# Mutational analysis of a minibinder against acyl-CoA thioesterase

Target, acyl-CoA thioesterase: MGGFGPVPELDPRRRPRHHTGPAAAGPLGSRPVTAHRTTIRVRFYELDPYNHVNHSVYVSYFESARVELLAEAGYSLASMRANGRSIVVSEIQTKFHASAEELDELTIETEVLEFKRVTTTWRQRILRGDDLICSQDLRAALIDERGRPVRFDDAMLDALSIYAAAPSDPEPT

Starting minibinder: SGMKAYLIRWKDKEYVLAVWESEEDAKDGYKYGIVLRDADGNILRYRLTEEQFEKFVKSIEVLQ

Co-folded model of the target and the binder:
């Protein structure tokens, strides 16, 4: 076995369960464990004249969260540029559900919905406590220094796979 | 190709399973990469041959 975890035991033998077992996984704690989370407190200069966070600022919050996720996965923007790689957003859809105000504490959740050969799809949301403030889906591509798409290699897929979203519950909200 | 994720039960525990086809490790017969993440955030990482992956898939229940 290599330096990773062991090759899965595919024998159906039962390994000792953790004494907790599967938590009674009901609706309680339904927030996805795969989401990257970070917090931002709204700053004075991010407000419009009506004391609400400017719509463009939410897009910047989402970008900051993606940059933080990538850095934590070992793919900081600086390291990617040093290796001749950049991530560019090709499509973005942002939905504004409620306004945030000065000093609000916001949680930004980020998941990866899908990797294709050279593109990836991400889902993000901003919450104040349990209130959905803003949501965003985006498509991005990995490019080289000449702007040409390049493939996600196995190391990058492995590093980002822990943020892969389980299929969402189709329940109405 | 790309990566997809599933909610599964495996060995009486729920995980989010991420699966992709490995282009690099396929040269040595390890066609699939998988990552499992449980509710506590513990992470299991494996590279599987096609035969191992088929056995793994038979041992899981896909929940969503």
């Amino acid at each position: 076995m290599g330096g990773f975890g062991p090759v899965p035991e595919l024998d159906p033998r039962r390994r000792p369960r953790h004494h907790t077992g599967p938590a009674a996984a009901g609706p309680l704690g339904s927030r996805p464990v795969t989401a990257h989370r970070t917090t931002i407190r709204v700053r004075f200069y991010e407000l419009d004249p009506y004391n609400h966070v400017n719509h463009s600022v939410y897009v910047s919050y989402f970008e900051s969260a993606r940059v933080e996720l990538l850095a934590e996965a070992g793919y900081s923007l600086a390291s990617m540029r040093a290796n001749g790689r950049s991530i560019v957003v090709s499509e973005i859809q942002t939905k504004f559900h409620a306004s945030a105000e000065e000093l609000d504490e916001l949680t930004i959740e980020t998941e990866v919905l899908e990797f294709k050969r050279v593109t990836t799809t991400w889902r993000q949301r901003i919450l104040r406590g349990d209130d959905l403030i803003c949501s965003q889906d985006l498509r991005a591509a990995l490019i080289d220094e000449r702007g040409r798409p390049v493939r996600f290699d196995d190391a990058m897929l492995d590093a980002l796979s822990i943020y892969a979203a389980a299929p969402s519950d189709p329940e109405p909200t | 190709s790309g990566m997809k994720a599933y909610l599964i039960r495996w060995k009486d525990k729920e995980y989010v399973l991420a699966v992709w086809e490995s282009e690099e490790d396929a040269k040595d017969g390890y066609k699939y990469g998988i990552v499992l993440r449980d509710a506590d955030g513990n992470i299991l990482r494996y590279r599987l041959t096609e035969e191992q992956f088929e056995k793994f898939v038979k041992s899981i229940e896909v929940l969503q």

All structures and binding outcomes reported here were computed, not measured.

## The sheet face and the target helix

Candidate A5K+A39G+Q64M showed a loss in predicted binding relative to the starting design, which remained the incumbent. Binder A5, in strand 1, had rested against target A164, while A39 and Q64 had grazed target V33 and P167, respectively. The candidate could not be placed reliably. A long, charged lysine may fit poorly at the small contact made by A5, although that mutation was not tested alone.

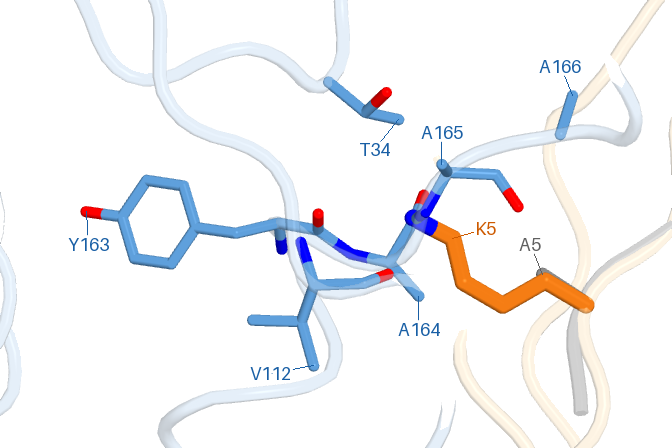
A5K near target A164 and A165, with the old side chain gray, the new one orange and target residues blue. In every panel, a dashed line is a polar contact in that particular model; the text goes by what most predictions agree on, which may be fewer bonds.

With A26I+R45K, the modelled association was stronger, and this candidate became the incumbent. Binder K45, in strand 4, kept arginine's salt bridge to target D158 and its hydrogen bond to that residue's backbone. Loop position 26 made no stable contact before or after. The pose shifted, but the contacts did not explain the gain.

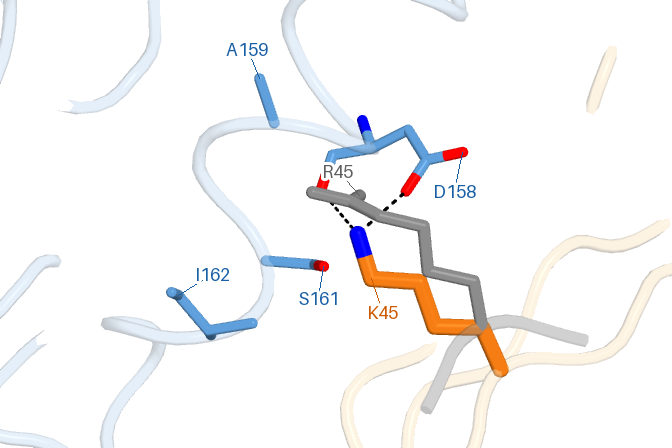
R45K beside target D158, S161 and I162.

Candidate K13R+Y15W+K45R was predicted to bind about as well as the incumbent and was not retained. In strand 2, position 13 stayed unengaged and W15 only brushed target P32. R45 reproduced lysine's bonds to target D158, suggesting that either cation could serve there. In the shifted pose, binder W20 lost target S161 and binder Q64 lost target P167, at no evident net cost.

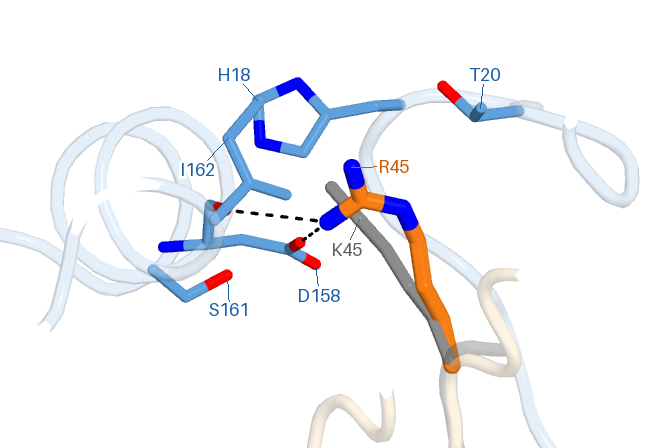
K45R beside target D158, S161 and I162.

K4R+R37E+D38L amounted to a large downgrade in predicted binding, and no dependable pose emerged. Binder R37, in strand 3, had hydrogen-bonded to the backbones of target V33 and I162, whereas binder K4 and D38 had made only marginal contact. Glutamate cannot donate hydrogen bonds to backbone carbonyls, a plausible contributor to the loss.

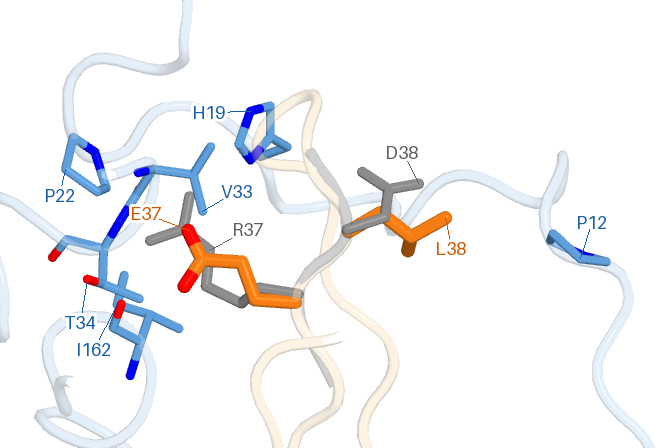
R37E+D38L near target V33, T34 and I162.

The effect of G33R+Y46F+L48M on computed binding was strongly favorable, and all three mutations were carried forward. R33 added a strand 3 side chain that lay against target D154, while positions 46 and 48 in strand 4 withdrew from target P8. Binder W20 gained a hydrogen bond to target D154, and E14 and A39 met target L28, although K45 lost its hydrogen bond to the target D158 backbone. A cation may suit this acidic stretch of helix, but its contribution was not isolated.

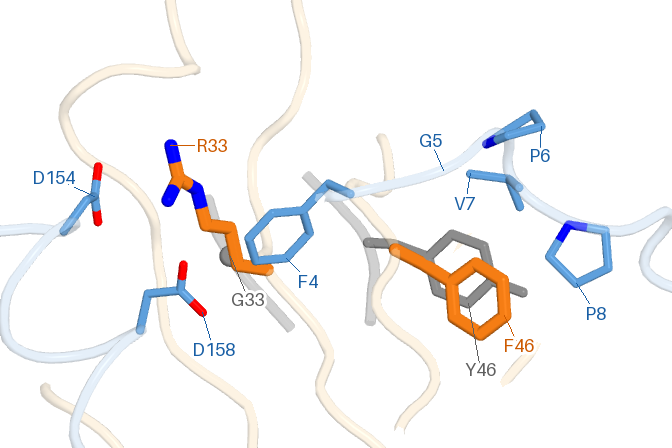
G33R+Y46F with target V7, P8, D154 and D158.

Examination of L7M+I43V+R47Y indicated a large predicted loss, with no well-defined complex. Binder L7 had contacted target L28, and I43 in strand 4 had packed against target I162; binder R47 had no steady partner. Shortening I43 or reshaping L7 may have loosened the hydrophobic fit.

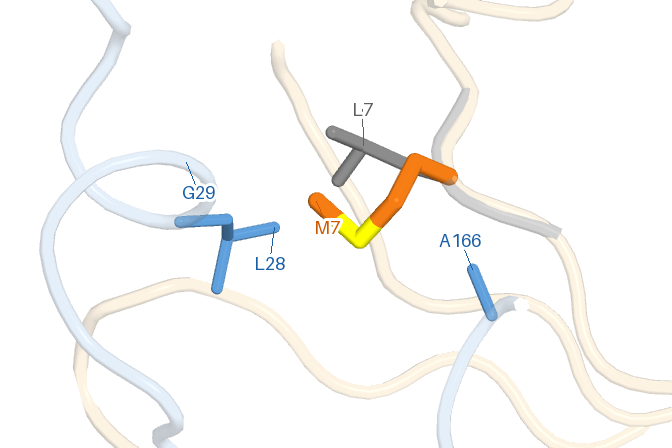
L7M near target L28, G29 and A166.

## The acidic loop and neighboring strands

In candidate E21N+F46M, the predicted interaction was weaker than in the incumbent. N21, in strand 2, kept a glancing contact with target D154 and also skimmed target P6 and V7, while position 46 remained unengaged. Binder Y6 gained a hydrogen bond to the target L10 backbone, and V16 lost target L28. These mixed changes offered no clear cause.

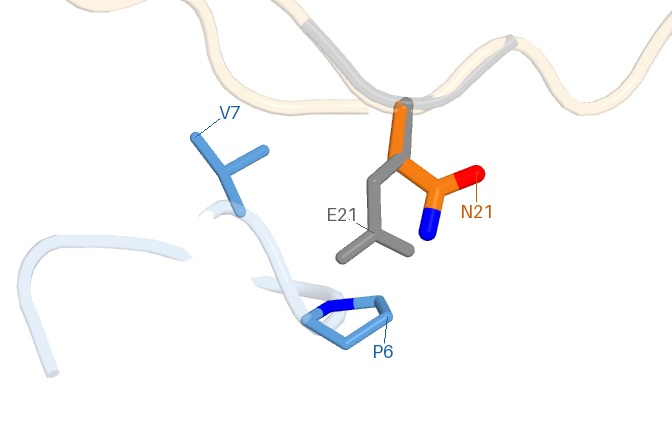
E21N near target P6 and V7.

Candidate E23D+R37K+Q52E was predicted to bind better and replaced the incumbent. In the loop, the shorter D23 kept the salt bridge to target R151 but gave up packing there and a backbone hydrogen bond to target D154. K37 still reached target T34 and the I162 backbone, though no longer the V33 backbone, and helix position 52 had no stable contact. Binder L7 and V16 moved from target L28 to P32, and Q64 gained a hydrogen bond to target R31. Since the mutated residues added no contacts, the benefit may have come from this rearrangement.

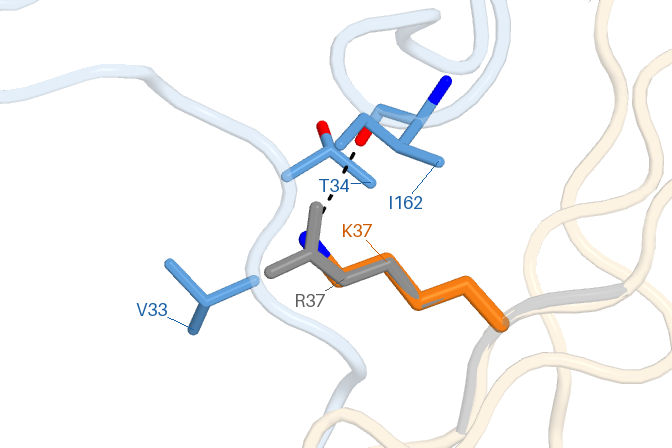
R37K beside target V33, T34 and I162.

R9I+R33L+L63M represented a severe downgrade in modelled binding and left the binder's placement uncertain. Binder R9 and L63 had only grazed target L28 and P12, but R33 had lain against target D154. Leucine would offer that aspartate neither charge nor a hydrogen-bond donor, and removing two arginines may also have weakened attraction to the acidic helix.

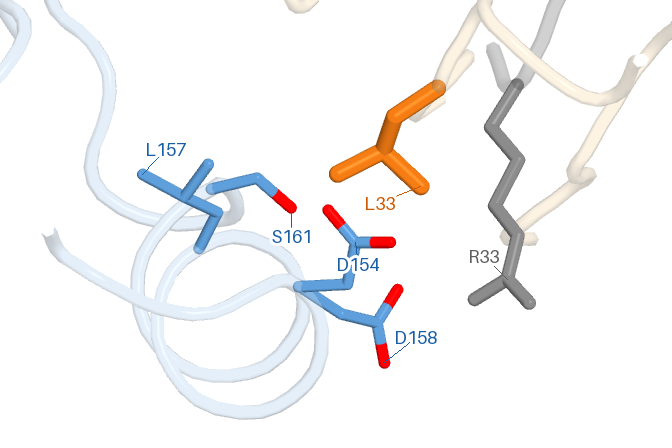
R33L near target D154, L157 and D158.

The predicted effect of D23Y+E24Y+E61D was strongly detrimental. Y23 traded the salt bridge with target R151 for packing against target F4, and Y24 still touched target D154 but lost its backbone hydrogen bond. In strand 5, binder E61 had paired with target R15, whereas the shorter D61 merely rested against target R13. Binder Q64 also lost target R31. The missing ion pairs were a likely cause.

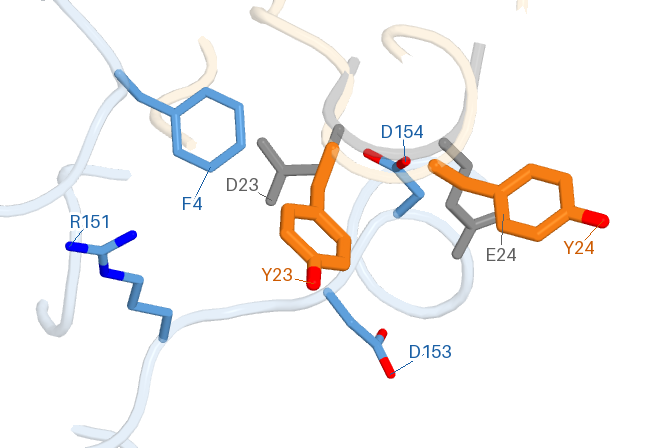
D23Y+E24Y near target F4, R151 and D154.

## Contacts along the target's N-terminal loop

For R33A+Q64H, the result was a large loss in computed binding. A33 no longer reached target D154, and H64 exchanged the hydrogen bond to target R31 for a faint contact with target P167. The pose shifted, and binder V62 left target D11. Both positions may need a long polar side chain, although their effects were not separated.

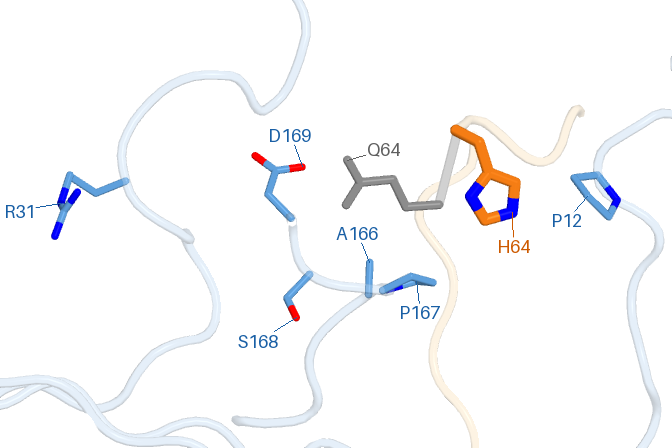
Q64H near target R31 and P167.

With V19F+R33N+V35A, the modelled association was much weaker. F19, in strand 2, lost valine's contact with target V7, while the smaller N33 and A35 scarcely reached target D154 and S161. In the altered pose, binder K4 lost its salt bridge to target E9, and Y6 lost target P8 and L10. New contacts from binder L44 to target P16 and from K45 to the target D158 backbone evidently did not compensate.

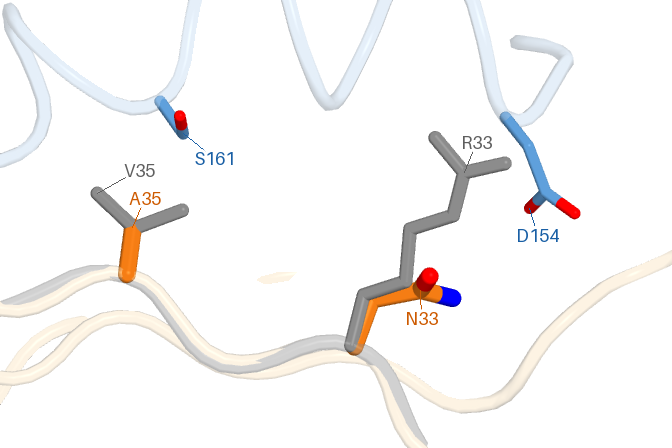
R33N+V35A beside target D154 and S161.

Candidate Y32M+K45H+E61Y was predicted to bind far worse. M32 preserved packing against target P8, but histidine, shorter than lysine and mostly neutral, lost the salt bridge to target D158. Y61 lay against target R15 and P16 without glutamate's ion pair, and binder V62 lost target D11. Packing appeared to be a poor substitute for complementary charge.

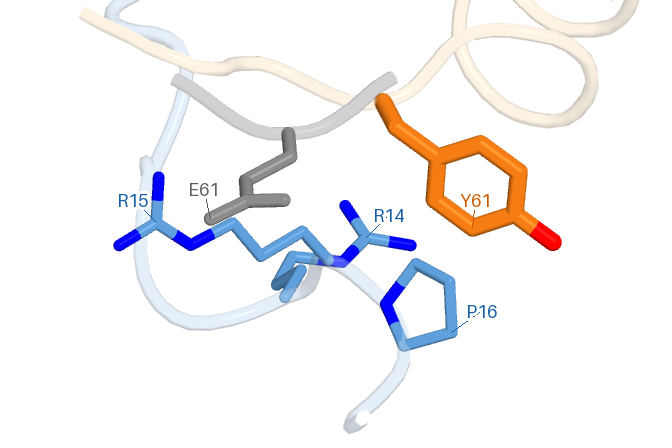
E61Y beside target R14, R15 and P16.

E24R+V57N was a major downgrade in predicted binding. R24 kept the backbone hydrogen bond to target D154 and removed a close approach of like charges, but no longer packed there. In the binder helix, polar N57 lost valine's hydrophobic contact with target L10. Binder E61 also lost its salt bridge to target R15, and V62 left target D11, suggesting that a looser hold on this loop outweighed any relief of repulsion.

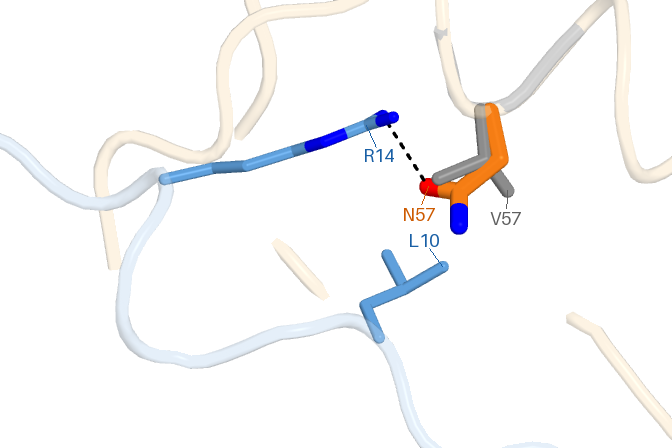
V57N near target L10 and R14.

## Strands 3 and 4 against the target helix

The effect of S1G+I26A+K37R on modelled binding was detrimental. Binder position 1 stayed marginal and position 26 unengaged. R37 hydrogen-bonded to the target V33 backbone in place of lysine's contacts with target T34 and I162. The pose shifted, and strand 5 lost interactions with target D11, R15 and R31. Two of these mutations reversed parts of earlier gains, but neither could be singled out.

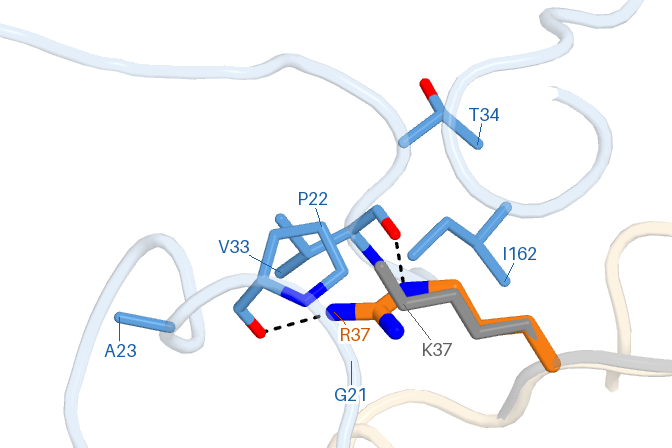
K37R near target V33, T34 and I162.

Assessment of K45I+L63F gave a large predicted loss and no credible pose. Binder L63 had only brushed target P12, whereas K45 had formed a salt bridge with target D158 that isoleucine cannot make. As with K45H, the outcome was consistent with a need for positive charge at this position.

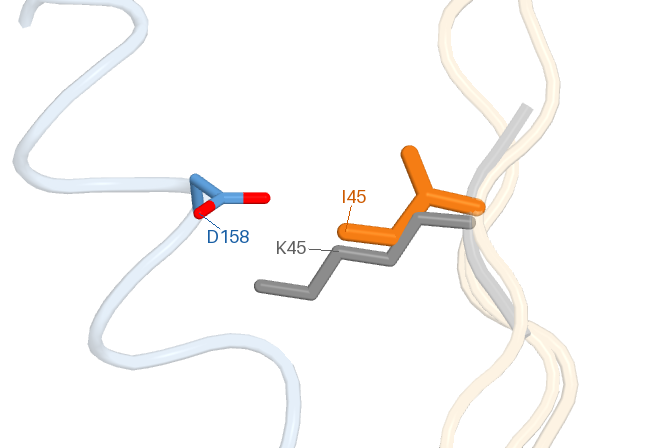
K45I beside target D158.

## The interface as a whole

The best design was the eighth candidate, which carried E23D+A26I+G33R+R37K+R45K+Y46F+L48M+Q52E relative to the start. It was predicted to bind far better than the starting design, with a confidently modelled interface.

Final sequence: SGMKAYLIRWKDKEYVLAVWESDEDIKDGYKYRIVLKDADGNILKFRMTEEEFEKFVKSIEVLQ

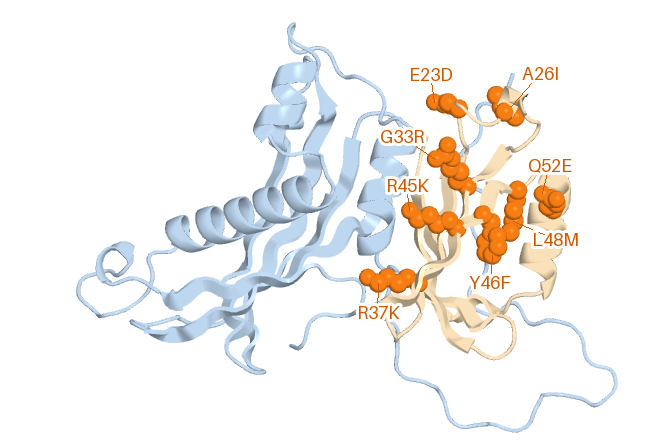
The final complex, with the target pale blue, the binder pale orange and side chains that differ from the start as orange spheres.

Because mutations were always combined, preferences at single positions remained inferences. At the target helix, the predictions favored long cations: arginine at binder position 33 against target D154, lysine or arginine at 45 for target D158, and a hydrogen-bond donor at 37, preferably lysine, for the target I162 backbone. Binder W20, V35 and I43 supplied the surrounding packing, while M3 paired backbone to backbone with target F115 and the small A5 fitted against target A164.

At the target's loops, the predictions favored an acid at binder position 23 for target R151, glutamate at 61 for target R15 and glutamine at 64 for target R31, with compact hydrophobic residues at 19 and 57 for target V7 and L10. They disfavored candidates that replaced salt-bridging residues with aromatic or aliphatic ones, reversed the charge at 37, shortened side chains at 33, 35 or 43, or put bulky or polar groups at the small hydrophobic contacts.